# Substitutions in a nanobody against gamma-glutamylcyclotransferase

Target, gamma-glutamylcyclotransferase from Bacteroidota: MELACRNLFVYGSLRSGFNNPAYAYISKYFTLVGHAFVKGKLYQLPQFPAGVPCDDNHLISGELYTIKVPAECSWAFAQLDDYEGVQAEEGEVPLYKRVLTTVQIEGKEEQAWIYWYNGSVENGVFIEGGDLLAYLTQNGQL

Starting nanobody, numbered sequentially along the chain: QVQLQESGGGLVQAGGSLRLSCAASGSDFSKALMGWYRQAPGKQREFVAISFADVTDYAGSVKGRFTISRDNAKNTVYLQMNSLEPEDTAVYYCNVQYRGIQYWGQGTQVTVSA

Computed backbone of the complex, before any changes:
């Protein structure tokens, strides 16, 4: 099934700068467009980050990517969906949901897919600046 | 409950080969990111190899000598280590990342004698 959009916004450990070997997947299928922002709130849960949409002025800092080879778009996103737990097994709640959102990049608006966390953030630490890389670097966790 | 069990470590002479296995249980990991890391005494844990979908990648120091593979029917990832050098001596850890959660094994010791 063809996707409506070929852009991906990444705010977690799959963005550049984390020295995460899994970035090899991102760099294989996608080209970095640039630094970007999405309206939302970012939290650090005990084992992983959680971005959630918001109606206020909070922003999440991340990166905008676009597919390298259009014919591979559905395949590339299907594998990310599996990785992010979007396709929950019977009786399970998806950990993340893939949603189209508006991304701000260099004063312009673009549409991109984002993986929003689908659970409670009550036990998370709010990341004031919305930048996971800066947060982990400041806390010696990178 | 997810469990990772490494095996296949041991003592081997330089130039020799070993094959590490990591059997996962508690979930179907056929769609997971699977990999190997290692930690030598007094050093930080470092990346060795990763397998995710149709992507494999290796640390530069092991490229061409080590091969990661997996058997999804057995929920198992392997590391074939050839042309071993004393510098490969370390505890090797299995790593599985699935649905936003990272799992680690207890490690298996590999010792390469000169």
């Amino acid at each position: 099934m063809e996707l409506a959009c070929r852009n991906l916004f990444v705010y977690g450990s799959l963005r550049s700068g984390f020295n995460n070997p899994a970035y090899a997947y991102i760099s294989k299928y996608f080209t970095l467009v640039g630094h970007a922002f999405v309206k939302g709130k970012l939290y650090q849960l005990p084992q992983f980050p959680a971005g959630v949409p918001c109606d206020d002025n909070h922003l999440i800092s991340g990166e905008l990517y676009t597919i390298k080879v259009p014919a591979e778009c559905s395949w590339a996103f299907a594998q990310l969906d599996d990785y992010e737990g979007v396709q929950a097994e019977e009786g399970e709640v998806p950990l993340y949901k893939r949603v189209l959102t508006t991304v701000q990049i260099e004063g312009k608006e673009e549409q991109a897919w984002i993986y929003w966390y689908n659970g409670s953030v009550e036990n998370g630490v709010f990341i004031e600046g919305g930048d996971l890389l800066a947060y982990l670097t400041q806390n010696g966790q990178l | 409950q997810v469990q990772l069990q490494e095996s296949g470590g041991g003592l081997v002479q330089a130039g020799g080969s070993l094959r590490l296995s990591c059997a996962a249980s508690g979930s179907d990991f056929s769609k997971a990111l699977m990999g190997w890391y290692r930690q030598a005494p007094g050093k930080q844990r470092e990346f060795v190899a990763i397998s995710f979908a149709d992507v494999t990648d290796y640390a530069g120091s092991v490229k061409g000598r080590f091969t990661i593979s997996r058997d999804n029917a057995k929920n198992t990832v392997y590391l074939q280590m050839n042309s071993l050098e004393p510098e490969d001596t370390a505890v090797y850890y299995c790593n599985v990342q699935y649905r936003g959660i990272q799992y680690w094994g207890q490690g298996t010791q590999v010792t390469v004698s000169a």

All structures and outcomes here were computed by structure prediction, and none was measured.

Round 1. Y98F/G100W left predicted binding about the same, and the starting design was retained. In the binder's CDR3, G100 had only grazed the target, whereas tryptophan lay against target G12, F48, P49, E84 and Y96 and hydrogen-bonded to E84. Binder K31 gained a salt bridge to target D82. However, F98 made no lasting contact, and binder Q97 and R99 lost hydrogen bonds to target Y83 and Q87, which may have cancelled the gains.

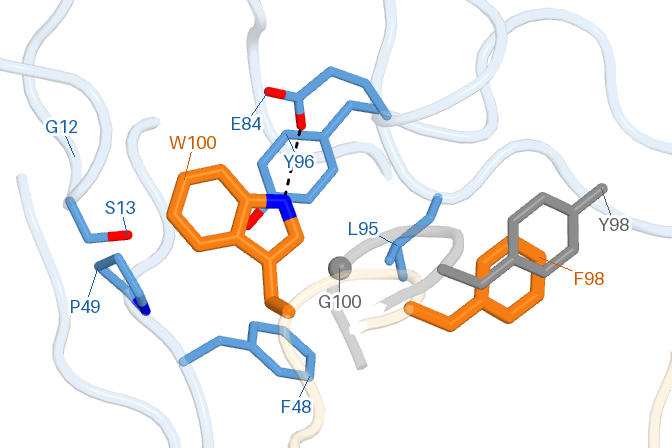
Y98F/G100W near target F48, P49, E84 and Y96, with old side chains gray, new ones orange and target residues blue. The close-ups each come from a single predicted structure, whose polar contacts are dashed; some don't hold up in repeat predictions, and the text doesn't count them.

Round 2. F52I/D54A, in CDR2, came out behind in the prediction. Binder F52 had rested against target Y25 and Y83, both in helices, while D54 had formed a salt bridge with target K28 and a hydrogen bond with Y29. The variant could not be placed reliably. Losing the aromatic ring, the carboxylate or both could account for this.

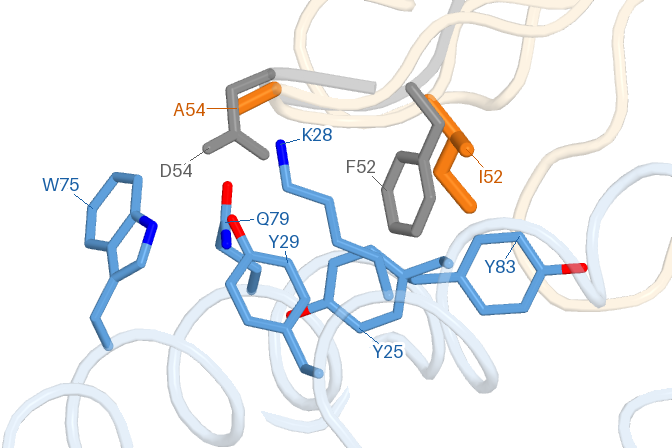
F52I/D54A with target Y25, K28, Y29 and Y83.

Round 3. F52M/V55W/R99M was predicted to weaken binding greatly, and no dependable complex emerged. Besides removing the binder's F52 ring, it put a bulky indole where V55 had fitted against target A24, Y25 and K28. It also removed the charge with which binder R99 had paired with target E92. The three effects could not be separated.

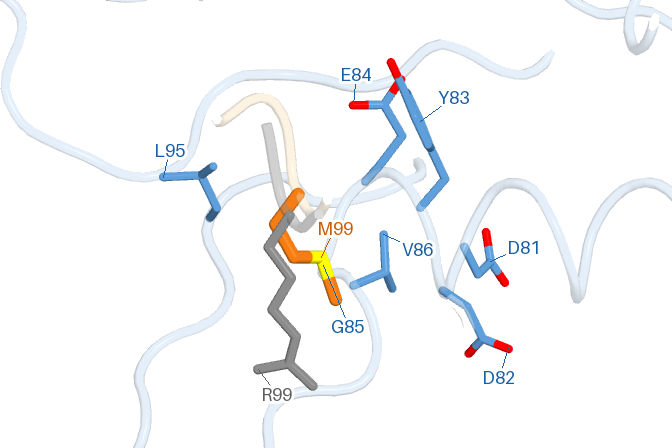
R99M, overlaid on the earlier design's pose, near target D82, Y83, E84 and G85.

Round 4. With D54Y/V55N, the design fell far behind in the prediction, and its position on the target became uncertain. Tyrosine could not supply the negative charge that binder D54 had offered target K28, and asparagine put a polar amide in the place of valine's nonpolar contact with the same helix. Either mismatch may have mattered.

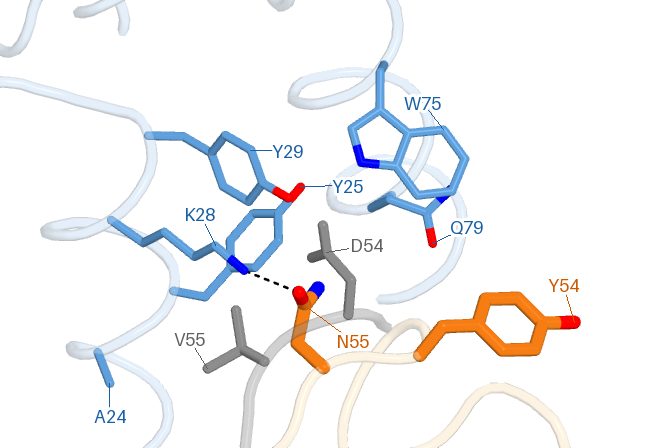
D54Y/V55N beside target A24, Y25, K28 and Y29.

Round 5. F52Y alone was predicted to weaken binding. The binder's new tyrosine still met target Y25, and it contacted Q79 and hydrogen-bonded to that residue's backbone, but the contact with target Y83 disappeared. The site therefore seemed to prefer a plain nonpolar ring, with the added hydrogen bond failing to repay the lost aromatic packing.

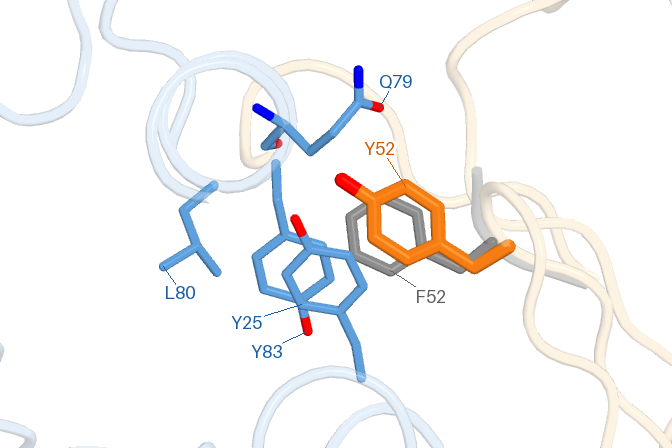
F52Y among target Y25, Q79, L80 and Y83.

Round 6. G100L came out ahead in the prediction and became the best design so far. Where the binder's glycine had merely brushed the surface, leucine settled against target Y83, L95 and Y96, and binder K31 gained a salt bridge to target D82. Covering these largely hydrophobic side chains probably helped in this version of CDR3.

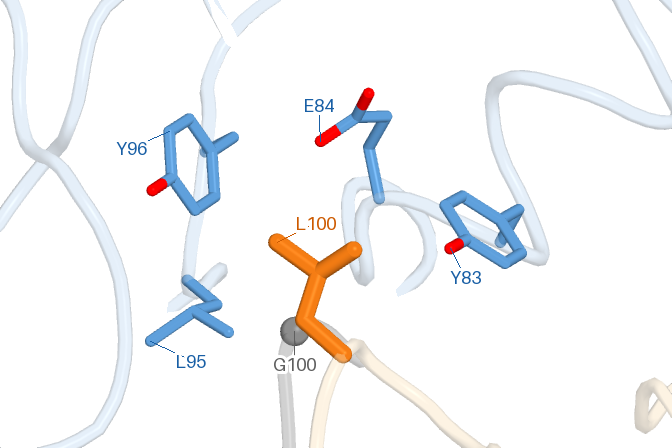
G100L with target Y83, E84, L95 and Y96.

Round 7. K31E/L33Y/D54G was predicted to weaken binding severely, leaving no trustworthy arrangement of the chains. In CDR1, glutamate replaced the lysine paired with target D82, inviting repulsion, and tyrosine enlarged the residue lying against target A22 and Y83. Glycine at binder position 54 also removed the salt bridge to target K28. Any of these could have contributed.

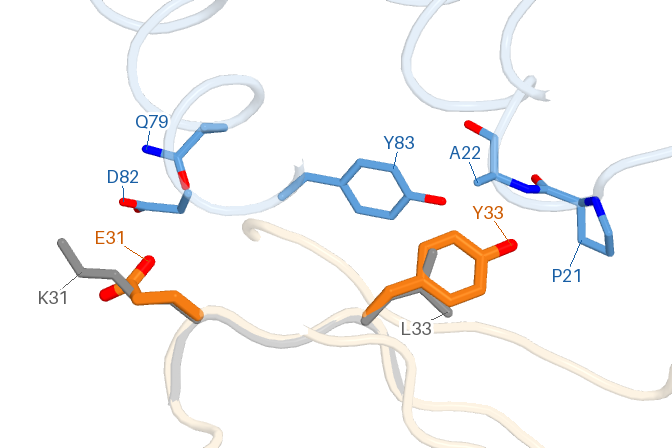
K31E/L33Y, overlaid on the earlier design's pose, near target A22, D82 and Y83.

Round 8. L33W/A53N/L100N trailed far behind in the prediction, with no reliable placement. Binder L33 had touched target A22 and Y83, A53 had sat against target Y25 and Q79, and L100 had covered target Y83, L95 and Y96. Crowding at the first two positions and added polarity at the third were plausible causes, though none was tested alone.

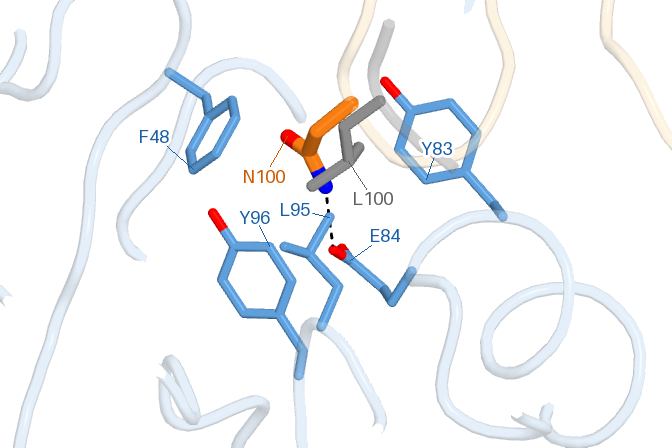
L100N near target F48, Y83, L95 and Y96.

Round 9. A large weakening of binding was predicted for D54G/R99D, whose complex was poorly defined. The binder gave up the salt bridges from D54 to target K28 and from R99 to target E92. Aspartate at position 99 also brought negative charge toward an acidic stretch of the target, which may have compounded the loss.

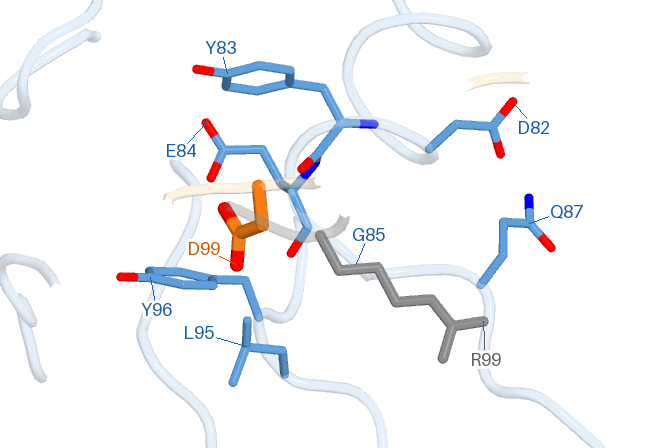
R99D, overlaid on the earlier design's pose, near target D82, E84, G85 and Q87.

Round 10. Q97K/L100P came out about level in the prediction and was not carried forward. Binder Q97 had hydrogen-bonded to target Y83, which lysine only skimmed. Proline kept leucine's contacts with target L95 and Y96 and exchanged Y83 for F48. Binder R99 gained a backbone hydrogen bond to target Y83, while D54 lost one to target K28 and loosened against Y29, so the changes apparently balanced.

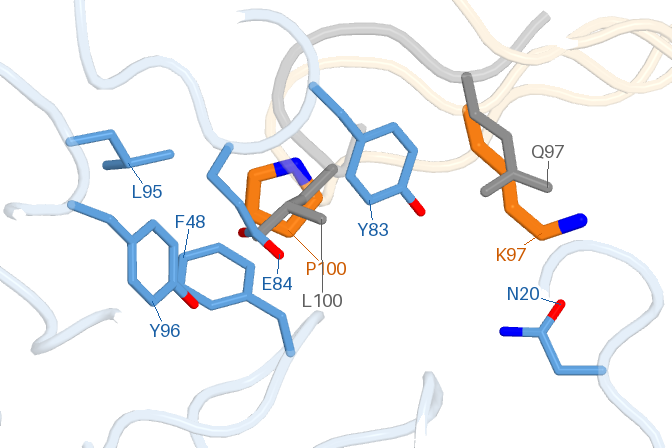
Q97K/L100P with target F48, Y83, L95 and Y96.

Round 11. D57L, in CDR2, was predicted to weaken binding. The binder's aspartate had touched target A24, and leucine reached P21 as well, but binder D54 no longer lay closely against target Y29. Extra hydrophobic contact was thus not enough, and the contacts did not clearly explain the decline.

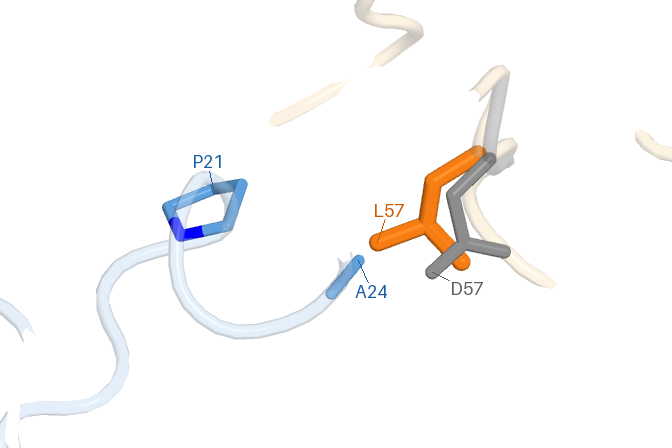
D57L beside target P21 and A24.

Round 12. D57Y/Y98H moved ahead in the prediction and became the best design so far. Binder Y57 contacted target P21 as well as A24, while position 98 traded a faint contact with target E89 for an equally faint one with D82. Leucine had reached the same P21 and A24 without benefit, so any advantage at 57 may have come from a flat ring lying against proline. The histidine could also have contributed.

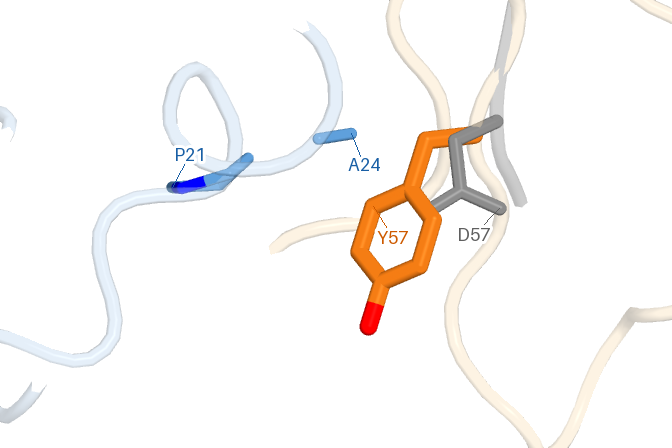
D57Y beside target P21 and A24.

Round 13. Q97H/R99Y came out far behind in the prediction, and the binder could not be positioned with confidence. Binder Q97 had hydrogen-bonded to target Y83. R99 had lain along the target's loop at G85, with a hydrogen bond to the Q87 backbone and a salt bridge to E89. In this CDR3, the two rings apparently could not make up for those polar contacts.

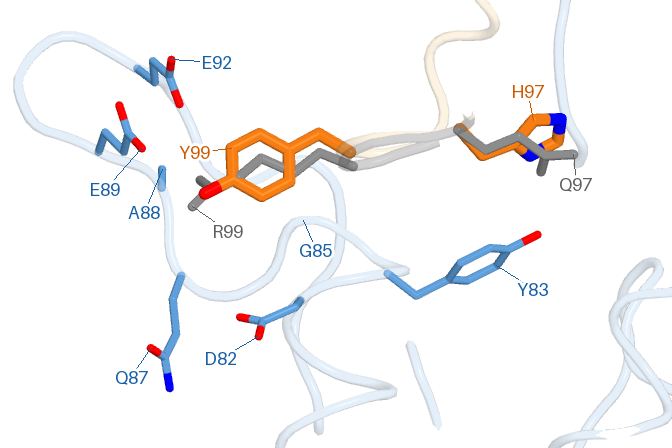
Q97H/R99Y near target Y83, G85, Q87 and E89.

Round 14. L100G/I101R was predicted to strengthen binding, giving a new best design so far. The restored glycine gave up leucine's side-chain contacts with target Y83, E84, L95 and Y96 but kept the backbone hydrogen bond to Y83. Neither isoleucine nor arginine at binder position 101 made persistent contact. Elsewhere, binder S27 hydrogen-bonded to target E89, L33 met target Y83, and R99 formed a backbone hydrogen bond with target D82. The gain may have come from a reseating of the loops, and could not be assigned to either substitution.

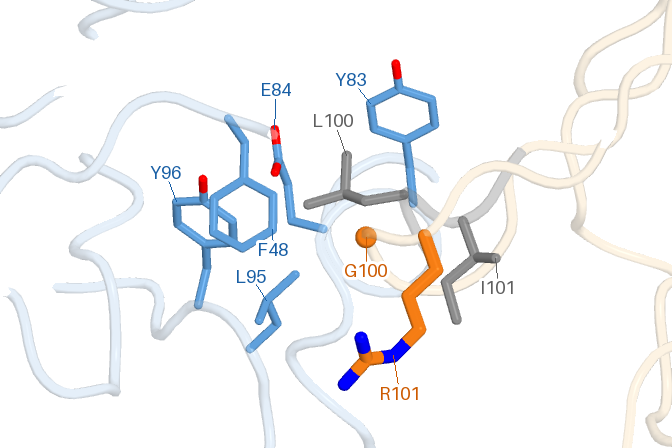
L100G/I101R near target Y83, E84, L95 and Y96.

Round 15. Q97H/R99Y/Q102D came out ahead in the prediction and was kept as the best design so far. Binder H97 lay against target Y83 and hydrogen-bonded to its backbone. Y99 lost arginine's salt bridges to target D82 and E89, but kept the backbone bond to D82 and spread across G85, Q87, A88 and E89. Binder K31 now paired with target D82, A53 met target Q79, and R101 reached target L95. Position 102 stayed out of steady contact. Since Q97H/R99Y had fallen far behind in round 13, its effect evidently depended on the binder's residues at 100 to 102.

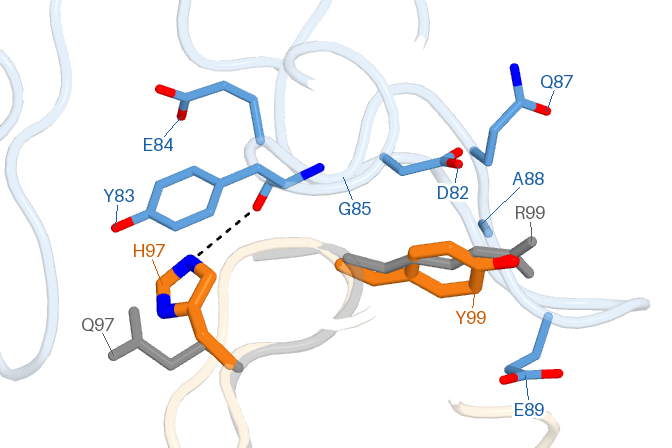
Q97H/R99Y with target D82, Y83, G85, Q87, A88 and E89.

Round 16. S27V/L33R/Y99V was predicted to weaken binding sharply and yielded no credible complex. Valine lacked the hydroxyl that binder S27 could offer target E89, and arginine brought charge to the nonpolar contact with target A22 and Y83. At binder position 99, valine was probably too short to cover the target loop as tyrosine had. Their separate costs remained unknown.

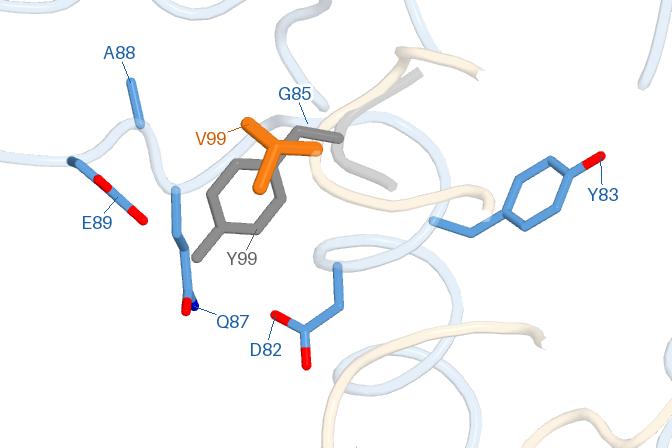
Y99V near target G85, Q87, A88 and E89.

Round 17. A53M/Y99N/G100Y ended far behind in the prediction, its placement unresolved. Binder A53 had nestled among target Y25, W75 and Q79, perhaps leaving little room for methionine. Asparagine removed the ring at binder position 99, and tyrosine at 100 may have disturbed the backbone bond to target Y83. Bulk at 100 had been tolerated in earlier loops, so it could not be singled out.

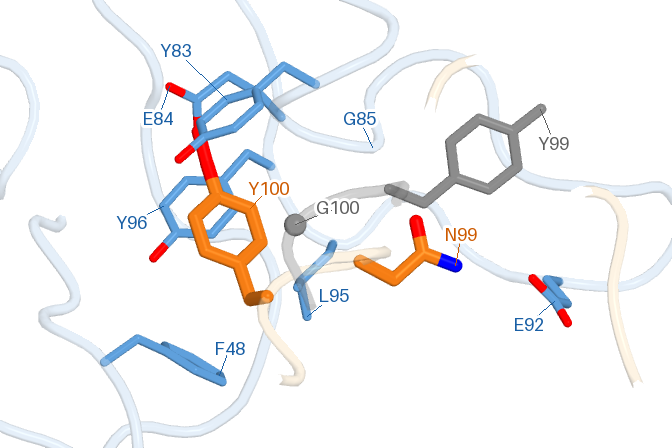
Y99N/G100Y near target Y83, E84, G85 and L95.

Round 18. For L33V/F52D/R101G, the model predicted much weaker binding and found no convincing arrangement. Valine shortened the binder side chain touching target A22 and Y83, and glycine removed the one reaching target L95. Aspartate placed a charge where F52 had lain among target Y25, Q79 and Y83, a chemically unfavorable exchange, although it was not tested alone.

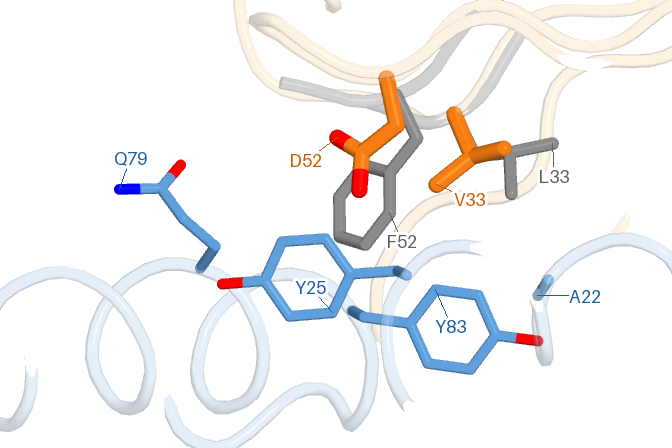
L33V/F52D, overlaid on the earlier design's pose, near target A22, Y25, Q79 and Y83.

The best design overall came from round 15 and carried D57Y/Q97H/Y98H/R99Y/I101R/Q102D, with position 100 back at glycine. It was far ahead of the starting nanobody in the prediction, and its interface was modelled with confidence.

Final nanobody: QVQLQESGGGLVQAGGSLRLSCAASGSDFSKALMGWYRQAPGKQREFVAISFADVTYYAGSVKGRFTISRDNAKNTVYLQMNSLEPEDTAVYYCNVHHYGRDYWGQGTQVTVSA

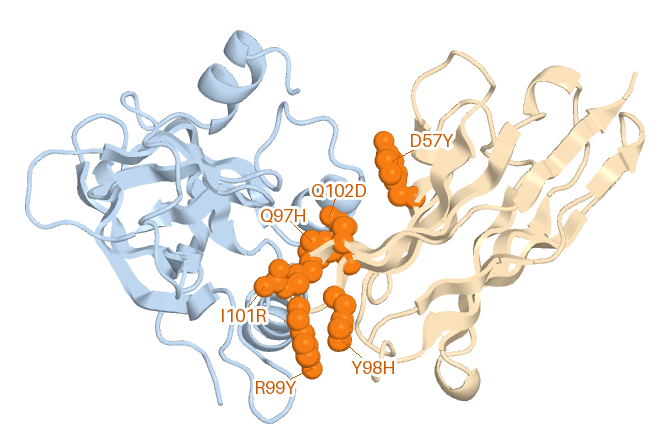
The final complex, with the target pale blue, the binder pale orange and side chains differing from the start as orange spheres.

Against the target's helices, the predictions favored a largely nonpolar binder surface: phenylalanine at 52 against target Y25 and Y83, leucine at 33, and small residues at 53 and 55. Binder F47, I50 and Y57 covered target P21. Charges complemented this surface, with binder D54 meeting target K28 and binder K31 meeting target D82. Of these preferences, only phenylalanine over tyrosine at 52 was isolated by a single substitution.

Along target D82 to E89, the predictions favored a CDR3 held by backbone hydrogen bonds, with histidine at 97, tyrosine at 99 and glycine at 100, followed by R101 and D102. Binder S27 and H98 supplied hydrogen bonds to target E89. These CDR3 residues are best treated as a set, since the preferences at 97, 99 and 100 appeared to shift with their neighbors.

The predictions disfavored tyrosine at binder position 52 and leucine at 57, even though each made new contacts. They also went against every combination that replaced F52, L33 or D54, enlarged A53, altered V55, or put an acidic residue at binder position 31 or 99, facing the target's own acidic residues.